Biochemist: The target is the quinol monooxygenase YgiN from Bacteroidota, and the site mixes greasy methionine, leucine and phenylalanine side chains with charged ones. How does a binder cover the nonpolar surface without stranding the charges?

The target sequence is: MSNDSKPVTVLITSRIKPGKMETAKFELDTVIKTVIERESACQGIQVYDNPDDPQQLLIIEKWNSKDIFLGPHMQEPHMIAFMKVAESFLDGKAAFTFWNEVLSTT

The starting design, a 94-residue minibinder, is: MESEEELRRLFEEFIRKLRRLHRGRVSYSKSFLERVFRVLKVLRREYGLSLEEVENVLYGAFMFYGDEPEEELFERFELVVEEAIRRKRERRRR

Predicted structure:
Amino acid sequence: MSNDSKPVTVLITSRIKPGKMETAKFELDTVIKTVIERESACQGIQVYDNPDDPQQLLIIEKWNSKDIFLGPHMQEPHMIAFMKVAESFLDGKAAFTFWNEVLSTT
Amino acid sequence: MESEEELRRLFEEFIRKLRRLHRGRVSYSKSFLERVFRVLKVLRREYGLSLEEVENVLYGAFMFYGDEPEEELFERFELVVEEAIRRKRERRRR
Repeated sequence: MSNDSKPVTVLITSRIKPGKMETAKFELDTVIKTVIERESACQGIQVYDNPDDPQQLLIIEKWNSKDIFLGPHMQEPHMIAFMKVAESFLDGKAAFTFWNEVLSTT
Repeated sequence: MESEEELRRLFEEFIRKLRRLHRGRVSYSKSFLERVFRVLKVLRREYGLSLEEVENVLYGAFMFYGDEPEEELFERFELVVEEAIRRKRERRRR
């Protein structure tokens, strides 16, 4: 309860339909730029693909709080638009896990 | 009546999308679906959300989290609903 305002790291894993990775990366790049521009609560977003699994993406996001990520962020017009197009390229549900940073060298 | 029919079709189509995306792993009780639908009707009738705005609520609440236990899912749904109402009120004050 009192820790709901603490910074959170969100790890998102997803699989992308065969043949849709280029589309997925384009749509992600578009929405991420909008998030960074318009949502000051977002501290940063990084996207990784897996050279050993052409369908896999890992997204790491840092946010001021988990509540902002789950509520207001998920209602932004650009996020809703992204969710609608994501239907066309997601191969199953994305998995979300939430983490506290314990140690950092940077 | 016609408005409620359109809302029901939208809701049913959204639930079908969720089931396809989760490859059948999502199962919702009739009582849960009725509770959600009643809230959608309130959003339409009492708060004046358009069908598009109601669909946006459904996406925010369920698109990424639709396989959680119904109790937790409904609590998240309520958070999304409250945010949507807040945003609707802000637009109408202008």

Structural biologist: It tries with helices and the loops between them. Every structure and effect here comes from computed models assessed at the interface, not from measurement. All edits are to the binder, and each candidate is compared with the parent, the best design up to that point.

Biochemist: What does Leu21Phe do in the first helix?

Structural biologist: Predicted binding is reduced. Leucine lies against the target's Gly92, whereas the ring meets Leu90 and Lys93. The binder's Lys17 also loses its salt bridge to target Glu87, and Asn56 its hydrogen bond to target Gln75, so the larger side chain may shift the fit.

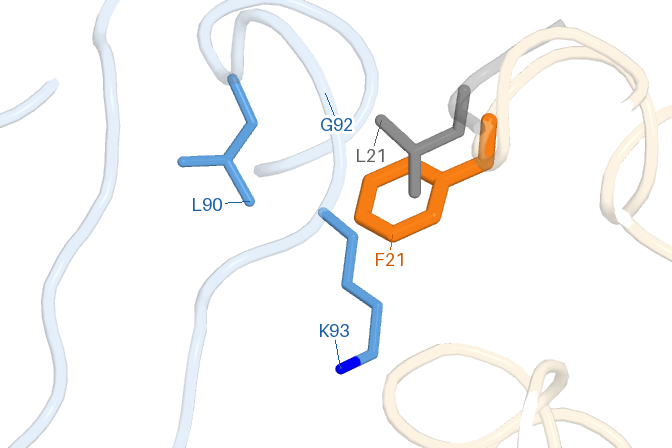
Leu21Phe near target Leu90, Gly92 and Lys93, with the old side chain gray, the new one orange and target residues blue. In every panel, a dashed line is a polar contact in that particular model; some don't hold up in repeat predictions, and the text doesn't count them.

Biochemist: And Glu55Gln + Tyr59Leu + Glu83Ile, in the third and fourth helices?

Structural biologist: This candidate is predicted to bind more weakly. Tyr59 spans the target's Met83, Lys84 and Glu87, hydrogen bonding to the glutamate; leucine touches only Ile80 and Lys84. Gln55 gives up a faint contact with target Lys84, while Ile83 adds one with target Gly71. Losing the tyrosine is a plausible cause, but it is not isolated.

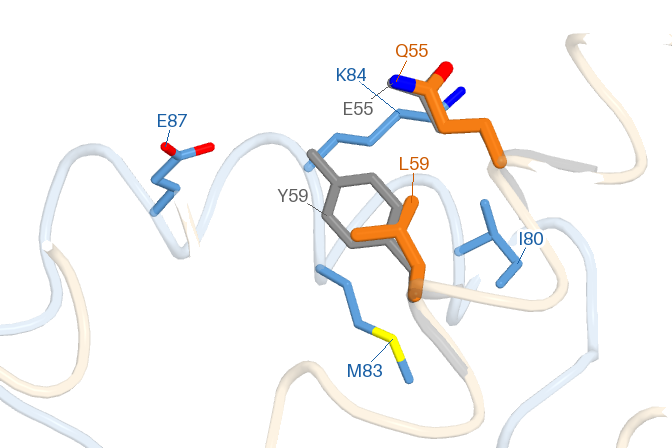
Tyr59Leu and Glu55Gln with target Ile80, Met83, Lys84 and Glu87.

Biochemist: What about Met63Phe, in the loop after the third helix?

Structural biologist: It is expected to enhance affinity and becomes the parent. Methionine touches the target's Met83 and Glu87; phenylalanine keeps both and adds Ala86 and Leu90. A broad, rigid ring probably covers this largely nonpolar patch better, outweighing contacts lost elsewhere.

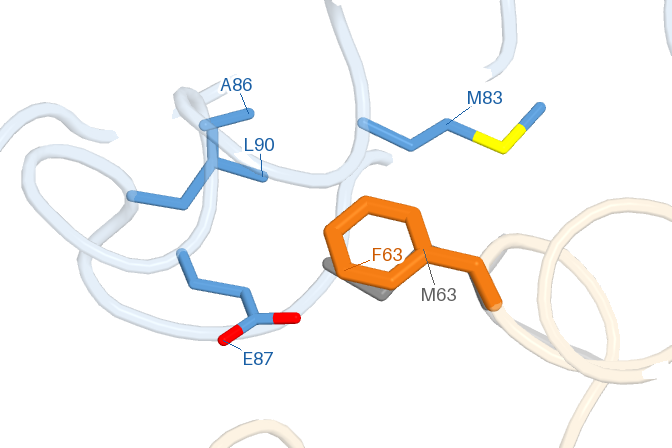
Met63Phe with target Met83, Ala86, Glu87 and Leu90.

Biochemist: How does Leu21Trp + Glu52Tyr + Phe63Leu compare?

Structural biologist: Predicted binding is greatly reduced. Leu63 retains only the target's Met83. Trp21 reaches toward the vacated Ala86 and Glu87, but the binder's Tyr59 loses its hydrogen bond to that glutamate. Position 52 just grazes target Lys84 either way. Bulk arriving from another direction apparently cannot replace the ring.

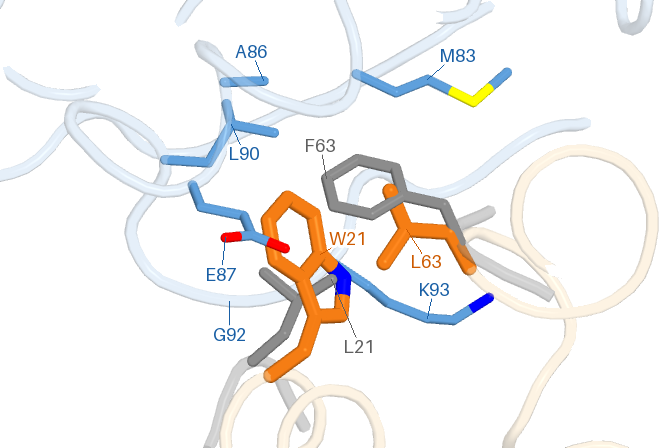
Leu21Trp and Phe63Leu with target Met83, Ala86, Glu87, Leu90, Gly92 and Lys93.

Biochemist: What happens with His22Tyr, in the first helix?

Structural biologist: Predicted binding is improved, and the edit is carried forward. Both rings rest against the target's Lys93, so no new partner explains the gain. Tyrosine may offer a better surface for the lysine's hydrocarbon chain and positive charge.

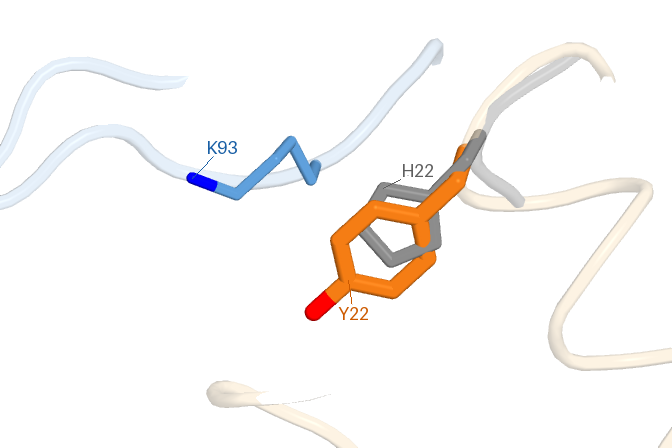
His22Tyr beside target Lys93.

Biochemist: And Arg76Ala, in the fourth helix?

Structural biologist: That is expected to reduce affinity. Arginine hydrogen bonds to the backbone of the target's Leu70, while alanine makes no lasting contact. The long polar side chain seems useful here, and a salt bridge gained between binder Arg87 and target Glu76 does not compensate.

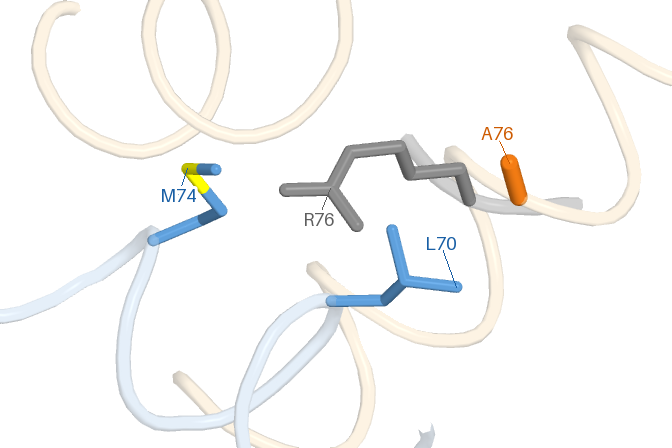
Arg76Ala near target Leu70 and Met74.

Biochemist: What does Phe63Leu do alone?

Structural biologist: The candidate is predicted to bind much more weakly. Leucine keeps the target's Met83 but lets go of Ala86, Glu87 and Leu90, and binder Tyr59 leaves target Ile80. Being hydrophobic is evidently insufficient; the ring's reach and flat shape probably matter.

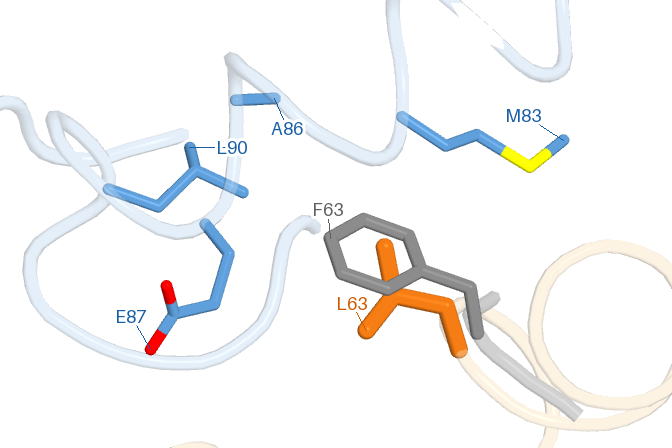
Phe63Leu with target Met83, Ala86, Glu87 and Leu90.

Biochemist: How about Val80Ala, in the fourth helix?

Structural biologist: Predicted binding is essentially unchanged, and the parent stays. Valine leans on the target's Gln75, which alanine only brushes, suggesting that this contact contributes little. Binder Arg76 also loses its hydrogen bond to target Leu70, so that bond alone may not explain the Arg76Ala result.

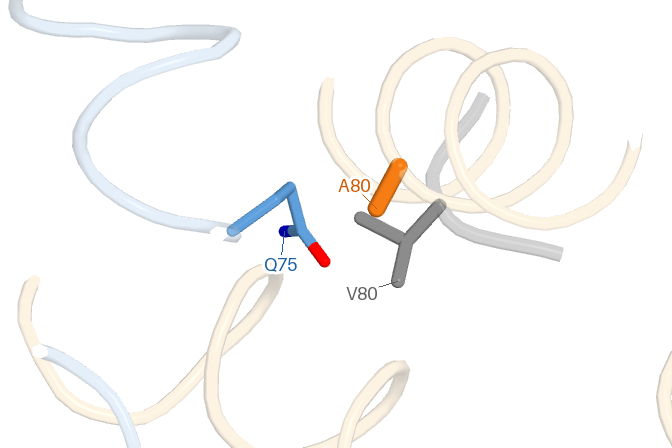
Val80Ala beside target Gln75.

Biochemist: And Arg25Glu + Glu75Arg + Arg76Ala?

Structural biologist: Together they reduce predicted binding. Positions 25, in a loop, and 75, in the fourth helix, have no persistent target contact before or after. Ala76 again forfeits the bond to target Leu70, and binder Asn56 loses one to target Lys84. Since Arg76Ala is unfavorable alone, the charge reversals need not be responsible.

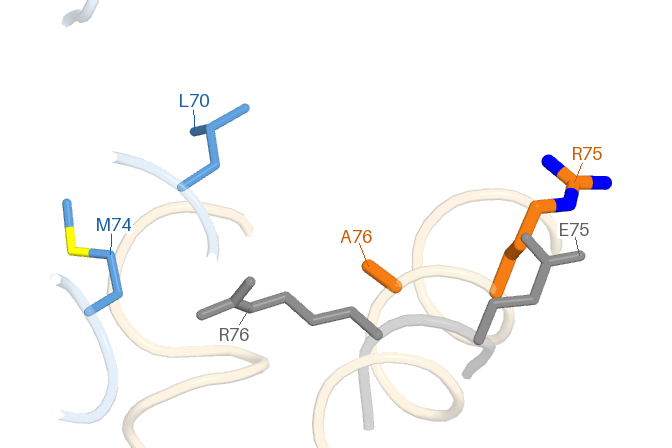
Arg76Ala and Glu75Arg near target Leu70 and Met74.

Biochemist: What of Arg87Met, further along that helix?

Structural biologist: Weaker binding is predicted. Arginine only skims the target's Gln75 in the parent, and methionine has no stable contact; binder Asn56 again loses its bond to target Lys84. The direct contacts explain little, though a positive charge near the target's Glu76 may help.

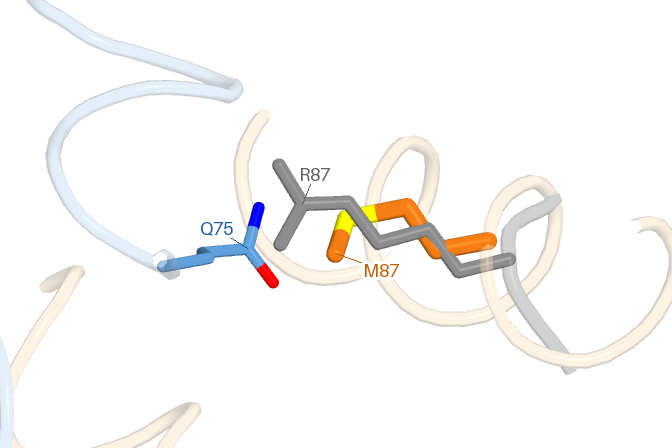
Arg87Met near target Gln75, with the old binder laid onto the new pose.

Biochemist: How does Leu21Phe + Tyr22Phe + Phe63Tyr fare?

Structural biologist: It is expected to reduce affinity sharply. Positions 21 and 22 keep their target partners. Tyr63 hydrogen bonds to the backbone of the target's Met83 but loses Ala86 and Leu90. The hydroxyl may pull the ring off its nonpolar seat, although the other edits could contribute.

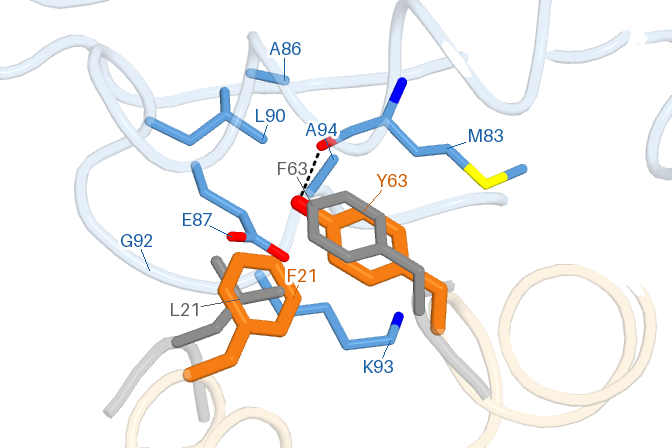
Phe63Tyr and Leu21Phe with target Met83, Ala86, Glu87, Leu90 and Gly92 through Ala94.

Biochemist: And Leu21Gln + Glu55Trp + Phe63Ile?

Structural biologist: Predicted binding falls steeply, and the binder cannot be placed reliably, so its new contacts are unknown. The edits remove a leucine lying along the target's Leu90, Gly92 and Lys93, a glutamate paired with target Lys84, and the ring at 63. Their separate effects cannot be told apart.

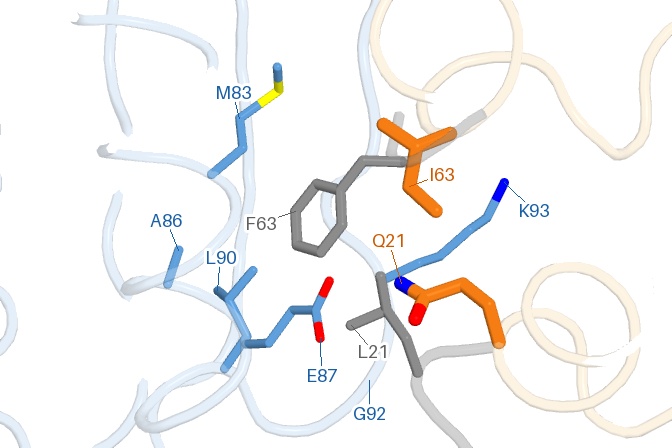
Phe63Ile and Leu21Gln with target Met83, Ala86, Glu87, Leu90, Gly92 and Lys93.

Biochemist: What does Phe64Trp do at the neighboring loop position?

Structural biologist: It is predicted to bind more weakly. Phenylalanine sits among the target's Met74, Met83, Ala94 and Phe96. Tryptophan adds Phe82 and Leu90, but binder Phe63 loses target Ala86. The larger ring may crowd its neighbor, so touching more of the target need not mean a better fit.

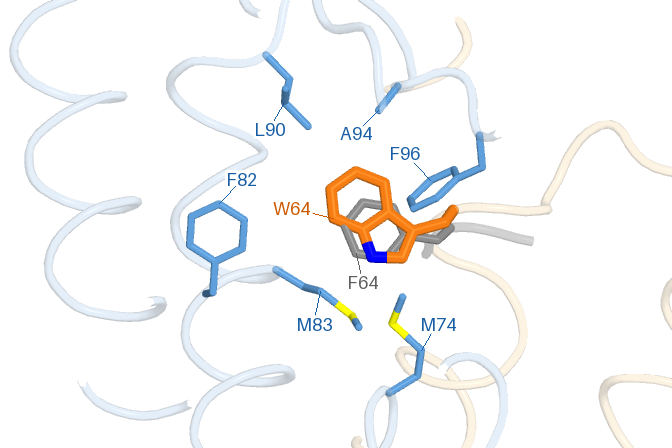
Phe64Trp among target Met74, Phe82, Met83, Leu90, Ala94 and Phe96.

Biochemist: And Asp67Ser, in the same loop?

Structural biologist: Predicted binding is reduced. Aspartate forms a salt bridge with the target's Lys93, which the neutral serine hardly reaches. That lysine appears to favor a negative partner.

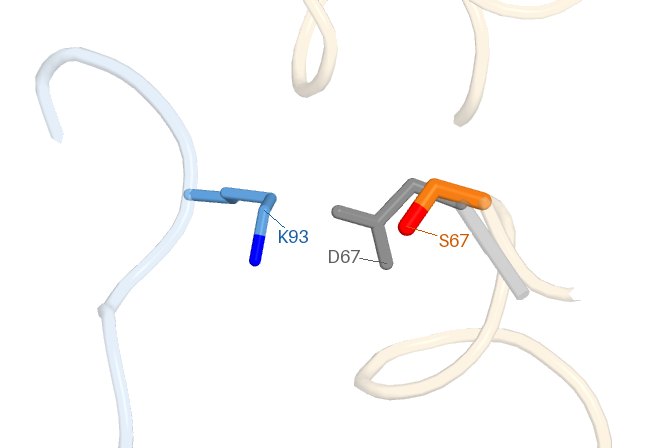
Asp67Ser beside target Lys93.

Biochemist: What happens with Phe63Met, restoring the starting residue?

Structural biologist: A large loss of affinity is predicted. In this parent, methionine holds only the target's Met83, giving up Ala86, Glu87 and Leu90 just as leucine does. A flexible chain seems a poor substitute for the ring.

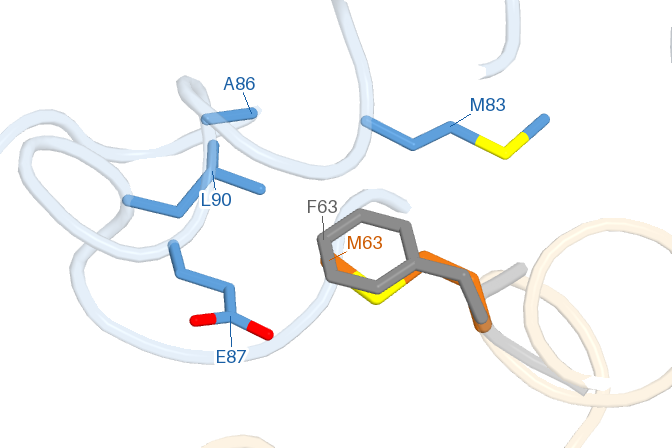
Phe63Met with target Met83, Ala86, Glu87 and Leu90.

Biochemist: How about Leu21Asn + Asn56Ser + Tyr65Met?

Structural biologist: The combination is expected to reduce affinity. Asn21 leaves the target's Leu90 and scarcely meets Gly92 and Lys93. Ser56 keeps target Ile80 but loses the hydrogen bond to Lys84. Met65 adds target Phe96 and Phe98 to Leu70, while binder Phe63 slips off target Ala86. The losses seem to outweigh the gains, with no single edit isolated.

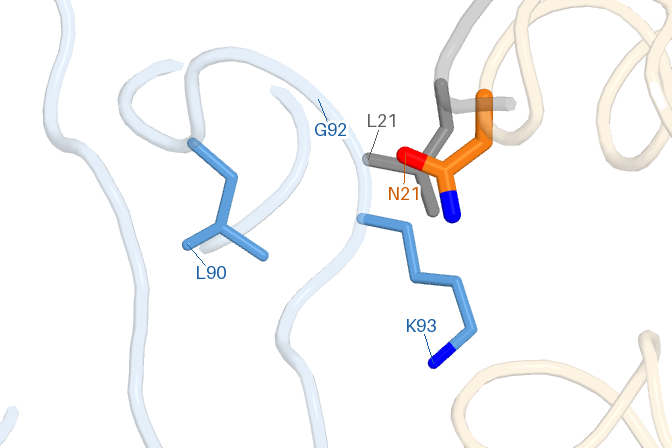
Leu21Asn near target Leu90, Gly92 and Lys93.

Biochemist: And Tyr65Val, in the loop beside Phe64?

Structural biologist: This one reduces predicted binding. Tyrosine lies against the target's Leu70, and valine is probably too short to stay in touch. Binder Arg23 and Arg76 also lose hydrogen bonds to the target backbone, at Asp91 and Leu70 respectively.

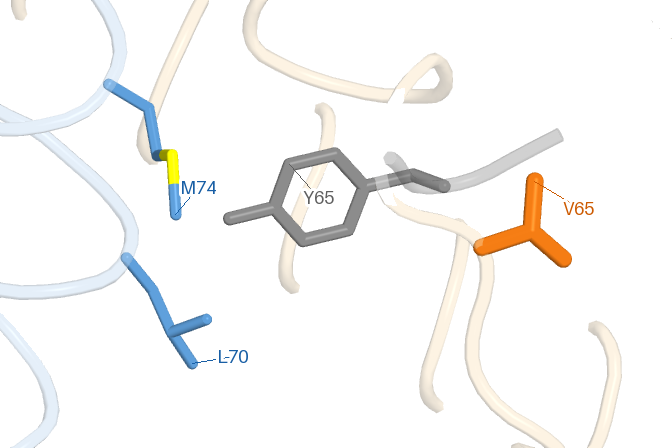
Tyr65Val near target Leu70 and Met74.

Biochemist: What does Arg25Glu + Leu49Phe + Glu75Arg do?

Structural biologist: This candidate is predicted to bind more tightly and becomes the parent. None of these positions, including 49 in a loop, holds a lasting target contact before or after. Binder Arg87 gains a salt bridge to target Glu76, while Arg76 loses its bond to target Leu70. The contacts do not really explain the gain; an indirect effect on shape or charge is possible, and no edit can be credited alone.

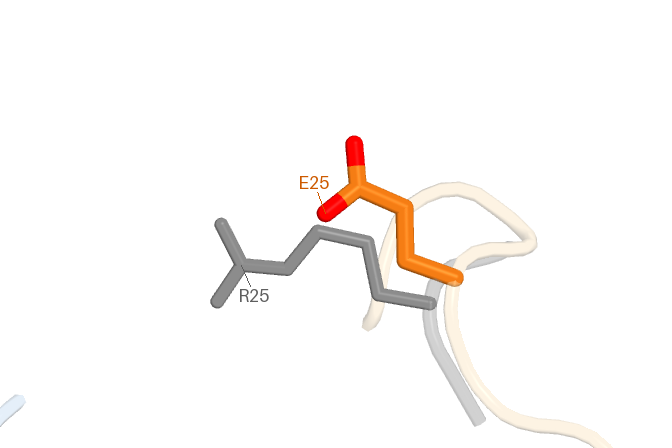
Arg25Glu, with no target residue close enough to be drawn.

Biochemist: Which design comes out best overall?

Structural biologist: That one, carrying His22Tyr + Arg25Glu + Leu49Phe + Met63Phe + Glu75Arg. It is predicted to bind far more tightly than the starting design, with a confidently modelled interface.

Its sequence is: MESEEELRRLFEEFIRKLRRLYRGEVSYSKSFLERVFRVLKVLRREYGFSLEEVENVLYGAFFFYGDEPEEELFRRFELVVEEAIRRKRERRRR

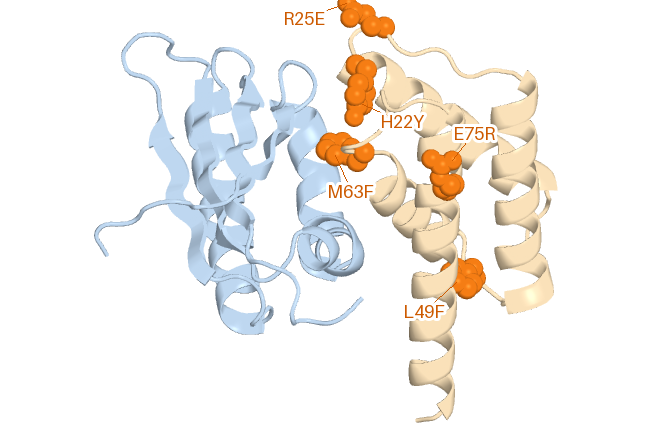
The whole final complex, with the target pale blue, the binder pale orange and side chains that differ from the start as orange spheres.

Biochemist: So what does this target want from a binder?

Structural biologist: The predictions favor a nonpolar center with polar partners around it. The clearest preference is phenylalanine at binder position 63, covering the target's Met83, Ala86, Glu87 and Leu90. Beside it they favor Phe64 against target Met74, Met83 and Phe96, and a side chain at 65 long enough to reach target Leu70, such as tyrosine. Leucine suits position 21, while Tyr22 and the acidic Asp67 both engage target Lys93.

Arginines at binder positions 76 and 87 are preferred to the neutral replacements tried, whereas position 80 tolerates alanine. The best model also pairs binder Glu55 and Asn56 with target Lys84, Tyr59 and Lys17 with target Glu87, and Arg23 with target Asp91, though none of those is tested alone.

The predictions argue against aliphatic replacements at 63, extra bulk at 21 or 64, a short side chain at 65, and removing the charge at 67.